# Side-chain swaps in a minibinder against a bacterial DUF6398 protein

The starting design is a 94-residue helical minibinder that lies against its target, a bacterial DUF6398 domain-containing protein, mainly through its third and fourth helices. All structures and changes in binding described here are computed, not measured.

Target sequence: MRVVIGLIDQFCERHLNEEYAVLCRKLAEKLSRKRPSPLLQGSPNAWASGIVRAIGGVNFLHDKSQTPYMRSTDIDHYLGTSPSSGAAKLSAIRKMFKLYPFDPNWTLPSQLDDSPTAWLVQINGFVQDIRQAPREVQEIAFKKGLIPYIPADRQ

Starting design: SIAESIIDAFEGKANKKQLKKLKKEIEKAGSKKYKIAKNIVLMKLALKESKDDEDYKEKLKELMEAAVIAEAIRIKKKYPDKDVKEAVKKYFSQ

Structure prediction before any mutation:
């Protein structure tokens, strides 16, 4: 686990930013806590690349309009692994944590206000953006774990 | 027009090539009013390019449909006298 986190920290400091480093480290820590830990098997470099790819995929790191921006294969290159190894670890991580684009638990804090999905809740069969609801409803959604914070408190 | 292309994308009528073109047009326009629409286009492109398992693809479809509906409702509230499609077109044409 220390080797993987060291690779992530060095990579994010050099090529990305602290927001990415925090999320990637969080994901690495969750992987290390699994019993048995997947990190005990395979290359630390491949796991580091898979972790960065996983957080990158949620935040569209590979899209040129993003800041920061990096192609997925460049992640593999800088972390000293192959595209096939990076992609294999990405697939494993996505399956374990059910990651998807703009997942509010893994979205960069600076990107949450622009998320098309982080604030959507289903009420009586209808999907609504909870930010349009009264604070009391937002608090209920937050306590249920449906949203990452109460938007009305961050105005 | 960008507005008509967004409507096509929201209705599921845009192919991968059309979605990529729309993404570039939105980026060139640079307006904050397109931010949610751009992110929906990114999700639609992710679905069309995905080689992931069926659970991931189904979750992404659900999220995209919900995001489209929520954005259309948000815009519709700004134009109460127009139907949803006319409201969306008006909003993105200004």
């Amino acid at each position: 686990m220390r080797v993987v986190i060291g690779l992530i920290d060095q990579f994010c400091e050099r090529h990305l930013n602290e927001e990415y480093a925090v999320l990637c480290r969080k994901l690495a820590e969750k992987l290390s806590r699994k019993r048995p830990s997947p990190l005990l098997q395979g290359s630390p470099n491949a796991w580091a690349s898979g972790i960065v790819r996983a957080i990158g995929g949620v935040n569209f790191l590979h899209d040129k309009s993003q800041t920061p921006y990096m192609r997925s294969t460049d992640i593999d290159h800088y972390l000293g692994t192959s595209p096939s190894s990076g992609a294999a670890k990405l697939s494993a991580i996505r399956k374990m944590f059910k990651l998807y684009p703009f997942d509010p638990n893994w979205t960069l804090p600076s990107q949450l206000d622009d998320s098309p999905t982080a604030w959507l809740v289903q009420i009586n069969g209808f999907v609504q953006d909870i930010r349009q609801a009264p604070r009391e409803v937002q608090e209920i959604a937050f306590k249920k774990g449906l949203i990452p914070y109460i938007p009305a408190d961050r105005q | 027009s960008i507005a008509e292309s967004i409507i096509d994308a929201f209705e599921g009528k845009a192919n991968k090539k059309q979605l990529k073109k729309l993404k570039k047009e939105i980026e060139k326009a640079g307006s904050k009013k397109y931010k949610i629409a751009k992110n929906i286009v990114l999700m639609k492109l992710a679905l069309k390019e995905s080689k992931d398992d069926e659970d991931y693809k189904e979750k992404l479809k659900e999220l995209m449909e919900a995001a489209v509906i929520a954005e259309a409702i948000r815009i519709k509230k700004k134009y109460p006298d127009k139907d949803v499609k006319e409201a969306v077109k008006k909003y993105f044409s200004q």

The target presents a surface made largely of loops. From the binder's helix 3, Leu42 and Ala46 rest against the target's Phe60, while Asn39 and Met43 cover its Phe102 and Pro116. From helix 4, Tyr56, Lys59, Leu60 and Leu63 line the target's stretch from Leu99 to Pro101. Salt bridges join the binder's Lys23, Lys35 and Asp52 to the target's Asp63, Asp114 and Arg94, respectively.

Each round alters the best design so far, called the reference, and is judged against it.

## 1. Ile40Arg

Ile40Arg appears to impair predicted binding severely. The binder's Ile40, in helix 3, only grazes the target's Pro116, and the variant yields no reliable bound structure. A long, charged side chain may be hard to accommodate here, though the contacts cannot show this. The starting design remains the reference.

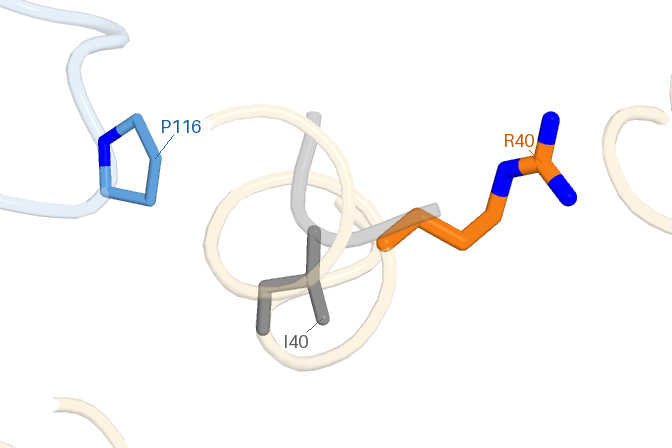
Ile40Arg laid onto the reference pose near the target's Pro116, with the old side chain gray, the new one orange and target residues blue. Dashes in these pictures mark polar contacts in a single prediction; a bond that most other predictions lack is treated as absent in the text.

## 2. Ala46Asp

Consider Ala46Asp, which hurts predicted binding greatly and is discarded. The binder's Ala46 sets its methyl group against the target's Phe60, whereas the variant cannot be placed with confidence. A carboxylate beside an aromatic ring probably sheds water without gaining a partner.

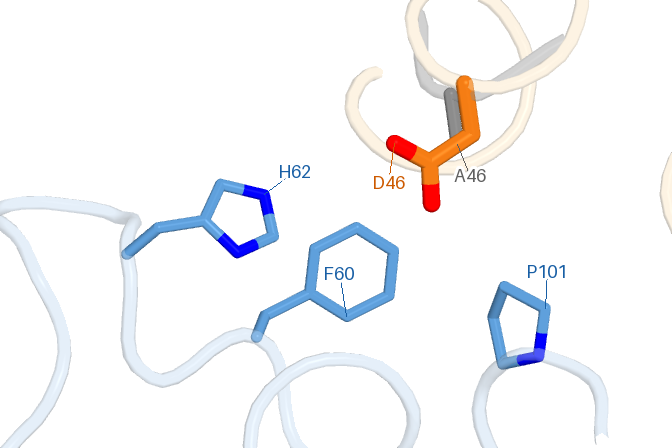
Ala46Asp laid onto the reference pose, with the target's Phe60, His62 and Pro101.

## 3. Leu42Asn

As far as predicted binding goes, Leu42Asn is detrimental. Asparagine keeps the leucine's contact with the target's Phe60 and adds a hydrogen bond to its Asp63. That bond may not repay the loss of nonpolar surface against the ring, and leucine stays.

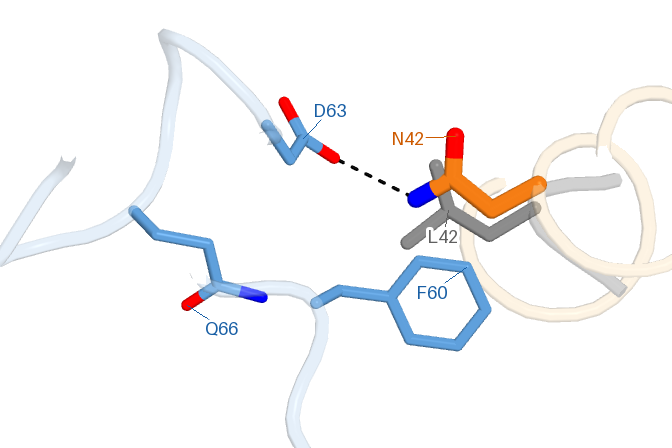
Leu42Asn beside the target's Phe60, Asp63 and Gln66.

## 4. Leu42Gln + Ala67Tyr

Leu42Gln + Ala67Tyr appears to weaken modelled binding. Glutamine, like asparagine, touches the target's Phe60 and hydrogen-bonds to its Asp63. In helix 4, tyrosine meets the target's Pro116 as alanine did, but the binder's Ile36 loses that proline and its Asn39 loses a hydrogen bond to the backbone of the target's Asp114. The larger ring may crowd helix 3, although the swaps cannot be separated. Neither is kept.

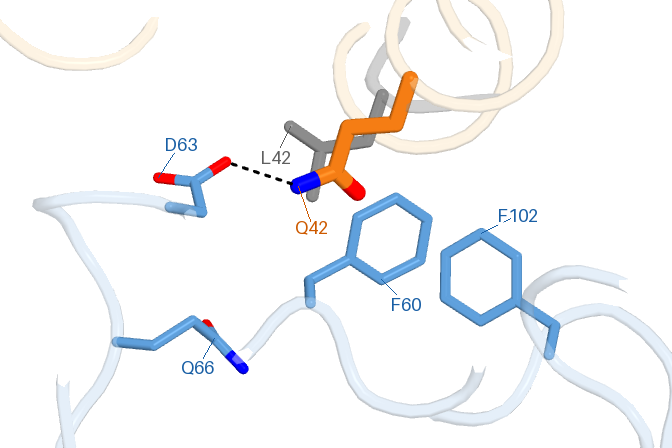
Leu42Gln with the target's Phe60, Asp63, Gln66 and Phe102.

## 5. Asn39Ala + Lys77His

Next is Asn39Ala + Lys77His, which leaves predicted binding about the same. Alanine still touches the target's Phe102 and Pro116 but cannot make the asparagine's bond to the backbone of its Asp114. In helix 4, histidine gives up the lysine's faint contact with the target's Gln132. Neither polar contact seems essential, and the reference stands.

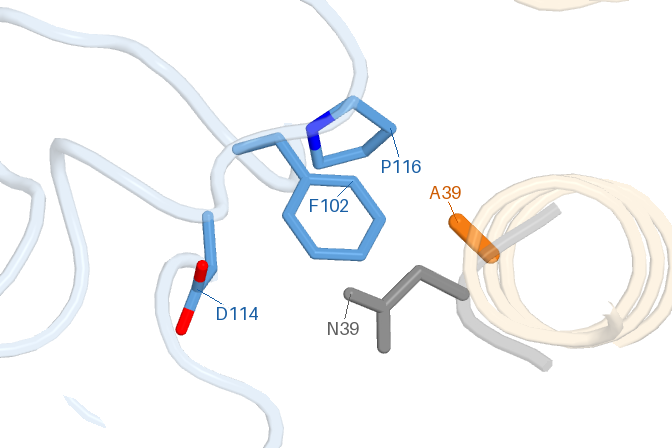
Asn39Ala among the target's Phe102, Asp114 and Pro116.

## 6. Leu63Lys + Ala66Ile

In terms of computed binding, Leu63Lys + Ala66Ile is roughly neutral. On helix 4, lysine retains the leucine's contact with the target's Tyr100 but not with its Thr117, while isoleucine extends the alanine's reach from the target's Val127 to its Leu120. Meanwhile the binder's Lys35 loses its salt bridge to the target's Asp114. Gains and losses may cancel, and the pair is not adopted.

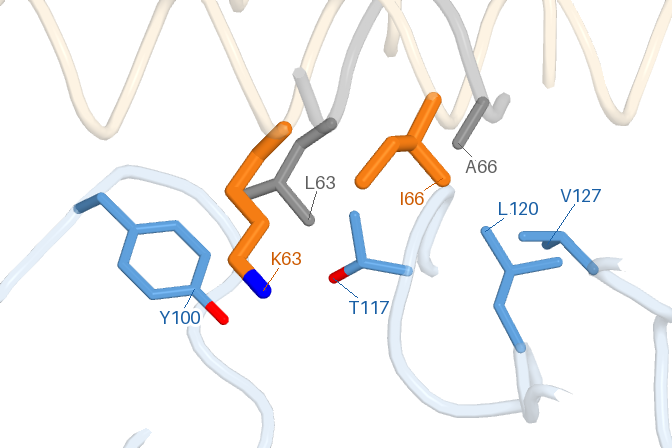
Leu63Lys + Ala66Ile with the target's Tyr100, Thr117, Leu120 and Val127.

## 7. Glu27Asp + Leu42Val

Glu27Asp + Leu42Val appears to reduce predicted affinity. The binder's Glu27, in helix 2, hydrogen-bonds to the target's Ser65, which the shorter aspartate scarcely reaches. Valine still meets the target's Phe60, but is smaller than leucine and less suited to a helix. Either shortening could be responsible, so both are dropped.

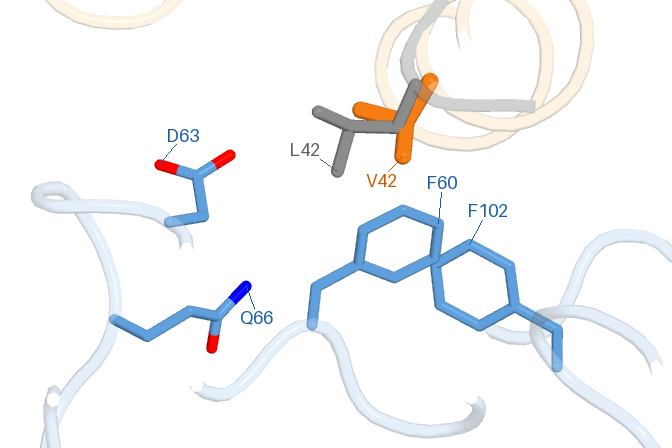
Leu42Val near the target's Phe60, Asp63, Gln66 and Phe102.

## 8. Asp53Asn + Leu63Tyr

We turn to Asp53Asn + Leu63Tyr, which hurts modelled binding and is rejected. The binder's loop residue 53 only brushes the target's Lys95 in either form, but the swap removes a negative charge from a basic neighborhood. Tyrosine keeps the target's Tyr100 and loses its Thr117. Lysine lost that threonine too in a neutral round, so this loss alone is an unconvincing explanation.

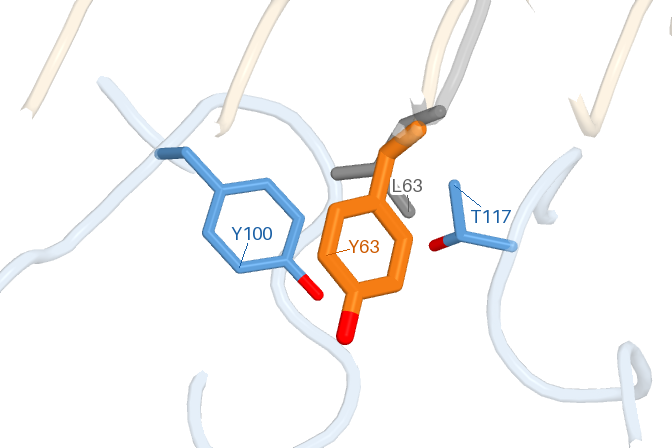
Leu63Tyr beside the target's Tyr100 and Thr117.

## 9. Leu42Tyr + Tyr56Leu

For predicted binding, Leu42Tyr + Tyr56Leu is unfavorable. The new tyrosine reaches beyond the target's Phe60 to its Phe102 and hydrogen-bonds to its Asp63 and Ser65. The new leucine hardly touches the target's Leu99, whereas the ring it replaces spanned Leu99 to Pro101. Losing that broad cover is a plausible cost, but bulk at the binder's position 42 may also count. The reference is unchanged.

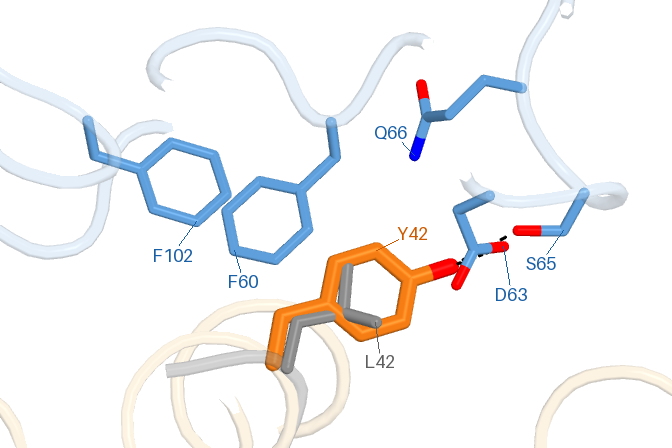
Leu42Tyr with the target's Phe60, Asp63, Ser65, Gln66 and Phe102.

## 10. Leu42Lys

Leu42Lys appears to improve predicted binding. Lysine preserves the contact with the target's Phe60 and adds a hydrogen bond to its Gln66, although the binder's Ala46 slips off the ring. The lysine's methylene chain probably stands in for leucine, while its positive tip suits a polar rim that includes the target's Asp63. This variant becomes the reference.

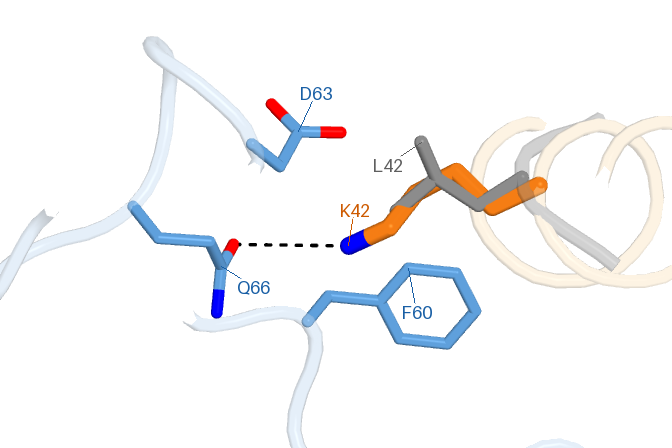
Leu42Lys alongside the target's Phe60, Asp63 and Gln66.

## 11. Leu45Ile

Now take Leu45Ile, which helps computed binding and is carried forward. Neither side chain at this helix 3 position makes a lasting contact with the target. A hydrogen bond forms far away, between the binder's Lys77 and the target's Gln132, but the contacts do not really explain the gain.

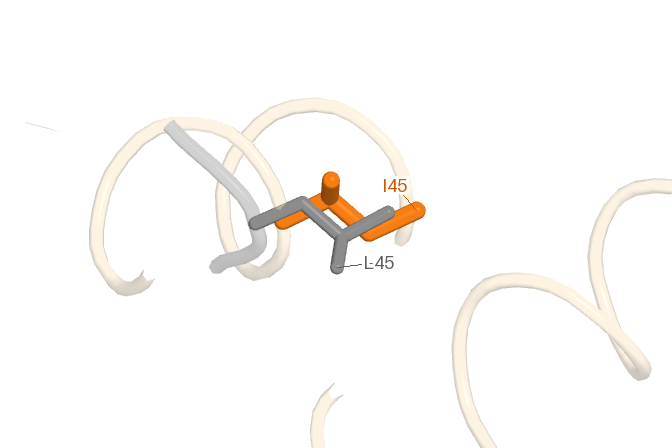
Leu45Ile, with no target residue close enough to be drawn.

## 12. Lys42Phe

Where predicted binding is concerned, Lys42Phe is highly detrimental. Phenylalanine touches the target's Phe60, Asp63 and Phe102, but gives up the lysine's charge and its hydrogen bond to the target's Gln66. Pressing a rigid, nonpolar ring against a carboxylate probably costs more than the wider contact returns. Lysine stays.

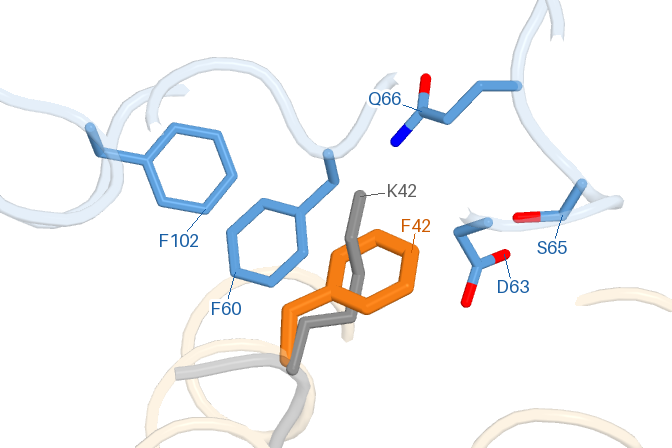
Lys42Phe with the target's Phe60, Asp63, Ser65, Gln66 and Phe102.

## 13. Ser50Glu + Leu63Lys

Ser50Glu + Leu63Lys appears to strengthen modelled binding. In the loop between the binder's helices 3 and 4, serine has no stable partner, whereas glutamate forms a salt bridge with the target's Arg94. The binder's Asp53 replaces its Asp52 on that arginine, and its Tyr56 closes against it as well. Lysine touches the target's Tyr100 as leucine did. The new charge pairing is an attractive explanation, but neither swap is tested alone. Both enter the reference.

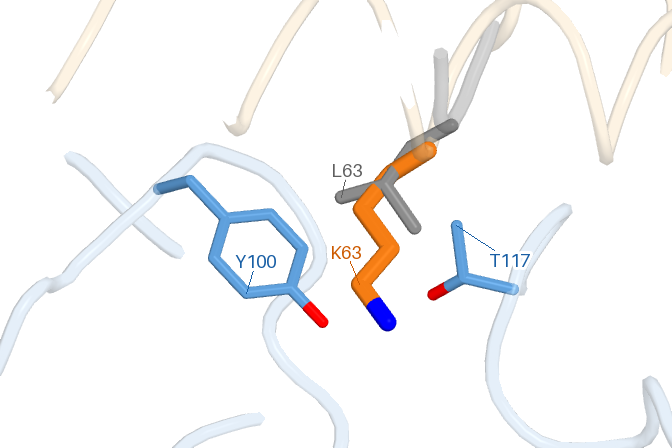
Leu63Lys next to the target's Tyr100 and Thr117.

## 14. Arg74Phe

Consider next Arg74Phe, which hurts predicted binding. Both side chains lie against the target's Gln132 from the binder's helix 4, so the contacts leave the loss unexplained. Arginine may simply be a better neighbor for a polar amide, and it is retained.

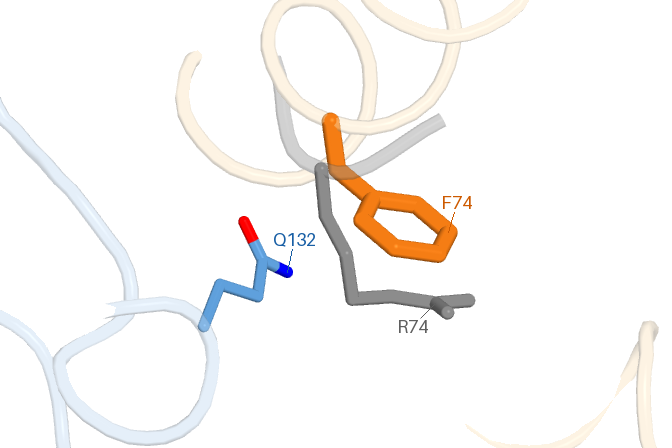
Arg74Phe against the target's Gln132.

## 15. Glu27Phe + Lys42Glu

As far as computed affinity goes, Glu27Phe + Lys42Glu is detrimental. Phenylalanine relieves a clash of like charges with the target's Asp63, but trades a hydrogen bond to its Ser65 for simple contact. The new glutamate still touches the target's Phe60, yet brings a negative charge back beside its Asp63. Repulsion there would fit the preference for lysine, though either swap may contribute. Neither is kept.

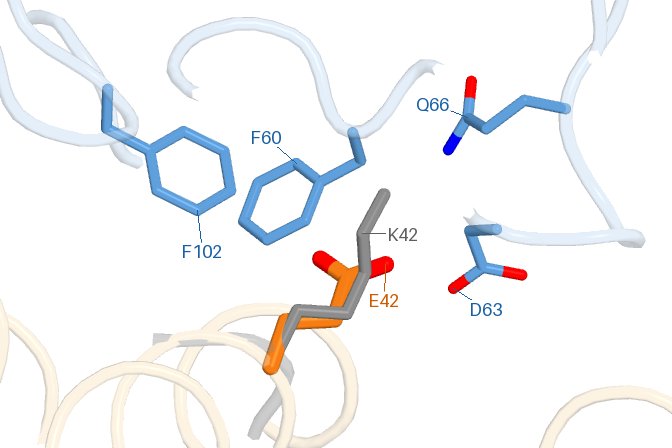
Lys42Glu near the target's Phe60, Asp63, Gln66 and Phe102.

## 16. Ala46Arg + Glu50Arg

Ala46Arg + Glu50Arg appears to impair predicted binding sharply. Where alanine just grazed the target's Pro101, arginine puts a positive charge near its Arg94. The binder's positions 50 and 53 lose their salt bridges to that residue, although its Asp52 regains one. Together the swaps probably undo the charge complementarity of this patch, and both are discarded.

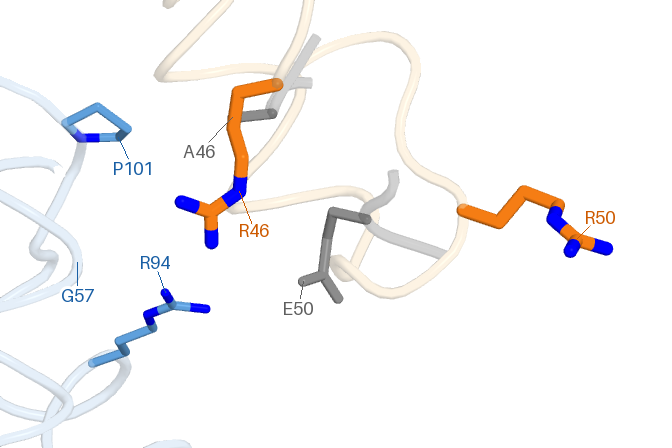
Ala46Arg + Glu50Arg with the target's Gly57, Arg94 and Pro101.

## 17. Glu50Asp + Lys77Leu

We come to Glu50Asp + Lys77Leu, which hurts modelled binding greatly. Aspartate keeps the salt bridge to the target's Arg94, but the binder's Asp53 loses its own, and leucine abandons the lysine's marginal contact with the target's Gln132. The shorter acid may distort the loop, though the leucine cannot be cleared of blame. The reference stands.

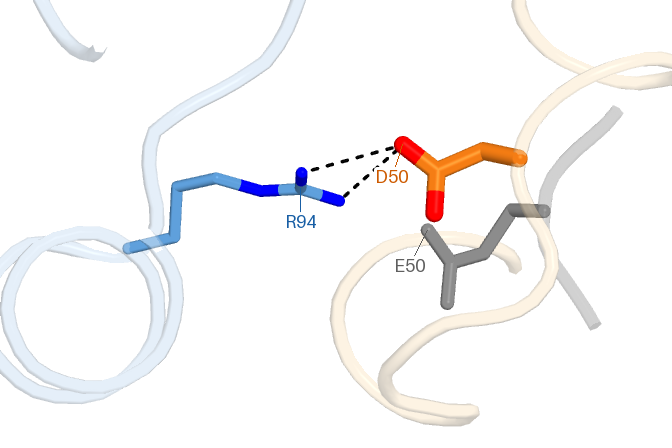
Glu50Asp facing the target's Arg94.

## 18. Glu50Tyr

For predicted binding, Glu50Tyr is strongly unfavorable and is rejected. Tyrosine finds no lasting partner in place of the glutamate's salt bridge, and the binder's Asp53 and Tyr56 also let go of the target's Arg94. This lone swap suggests that the glutamate holds the surrounding contacts together.

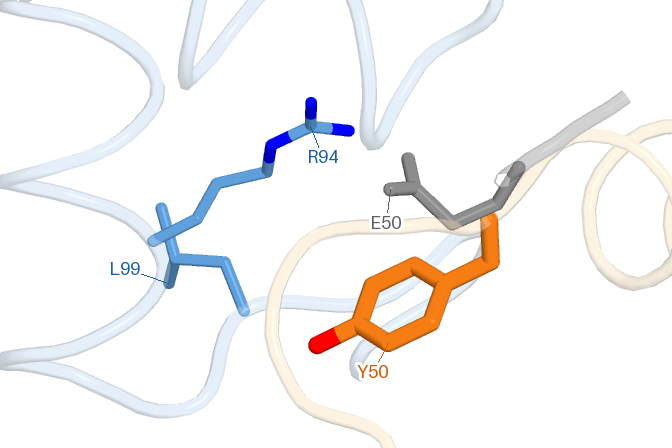
Glu50Tyr near the target's Arg94 and Leu99.

## The resulting design

The best design overall is the reference from round 13, carrying Leu42Lys + Leu45Ile + Ser50Glu + Leu63Lys. It is predicted to bind far better than the starting design, with a confidently modelled interface.

Final design: SIAESIIDAFEGKANKKQLKKLKKEIEKAGSKKYKIAKNIVKMKIALKEEKDDEDYKEKLKEKMEAAVIAEAIRIKKKYPDKDVKEAVKKYFSQ

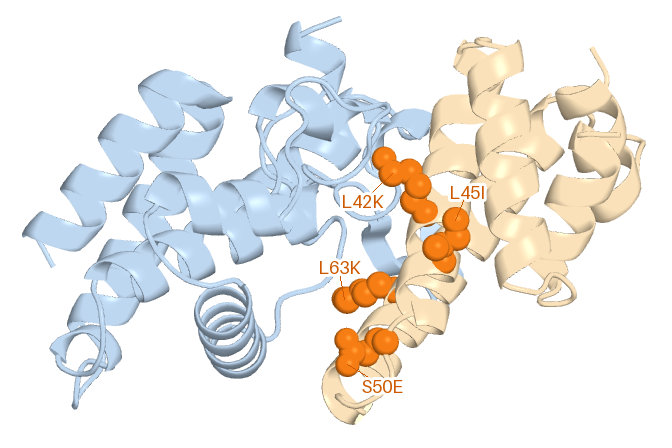
The whole final complex, with the target pale blue, the binder pale orange and the side chains that differ from the start as orange spheres.

## What the target wants from a binder

The predictions favor a nonpolar center with matched charges around it. The binder's Ile36, Asn39, Met43 and Ala67 cover the patch around the target's Phe102 and Pro116, while its Tyr56, Lys59, Leu60 and Lys63 follow the target's Leu99 to Pro101. The ring at position 56 seems worth keeping, although it is never replaced alone.

At the binder's position 42, lysine is favored, probably because it combines a slender chain against the target's Phe60 with a positive charge near its Asp63. Its hydrogen bond to the target's Gln66 does not persist in the final model. At the binder's position 50, the predictions favor glutamate, which joins Asp53 in engaging the target's Arg94. They also prefer isoleucine at binder position 45 and arginine at 74, for less clear reasons.

The predictions argue against arginine at binder position 40, aspartate at 46, asparagine or phenylalanine at 42, and tyrosine at 50. Paired swaps further caution against negative charge beside the target's Asp63 and positive charge beside its Arg94. On this surface, wider contact or an extra hydrogen bond is no guarantee of better predicted binding.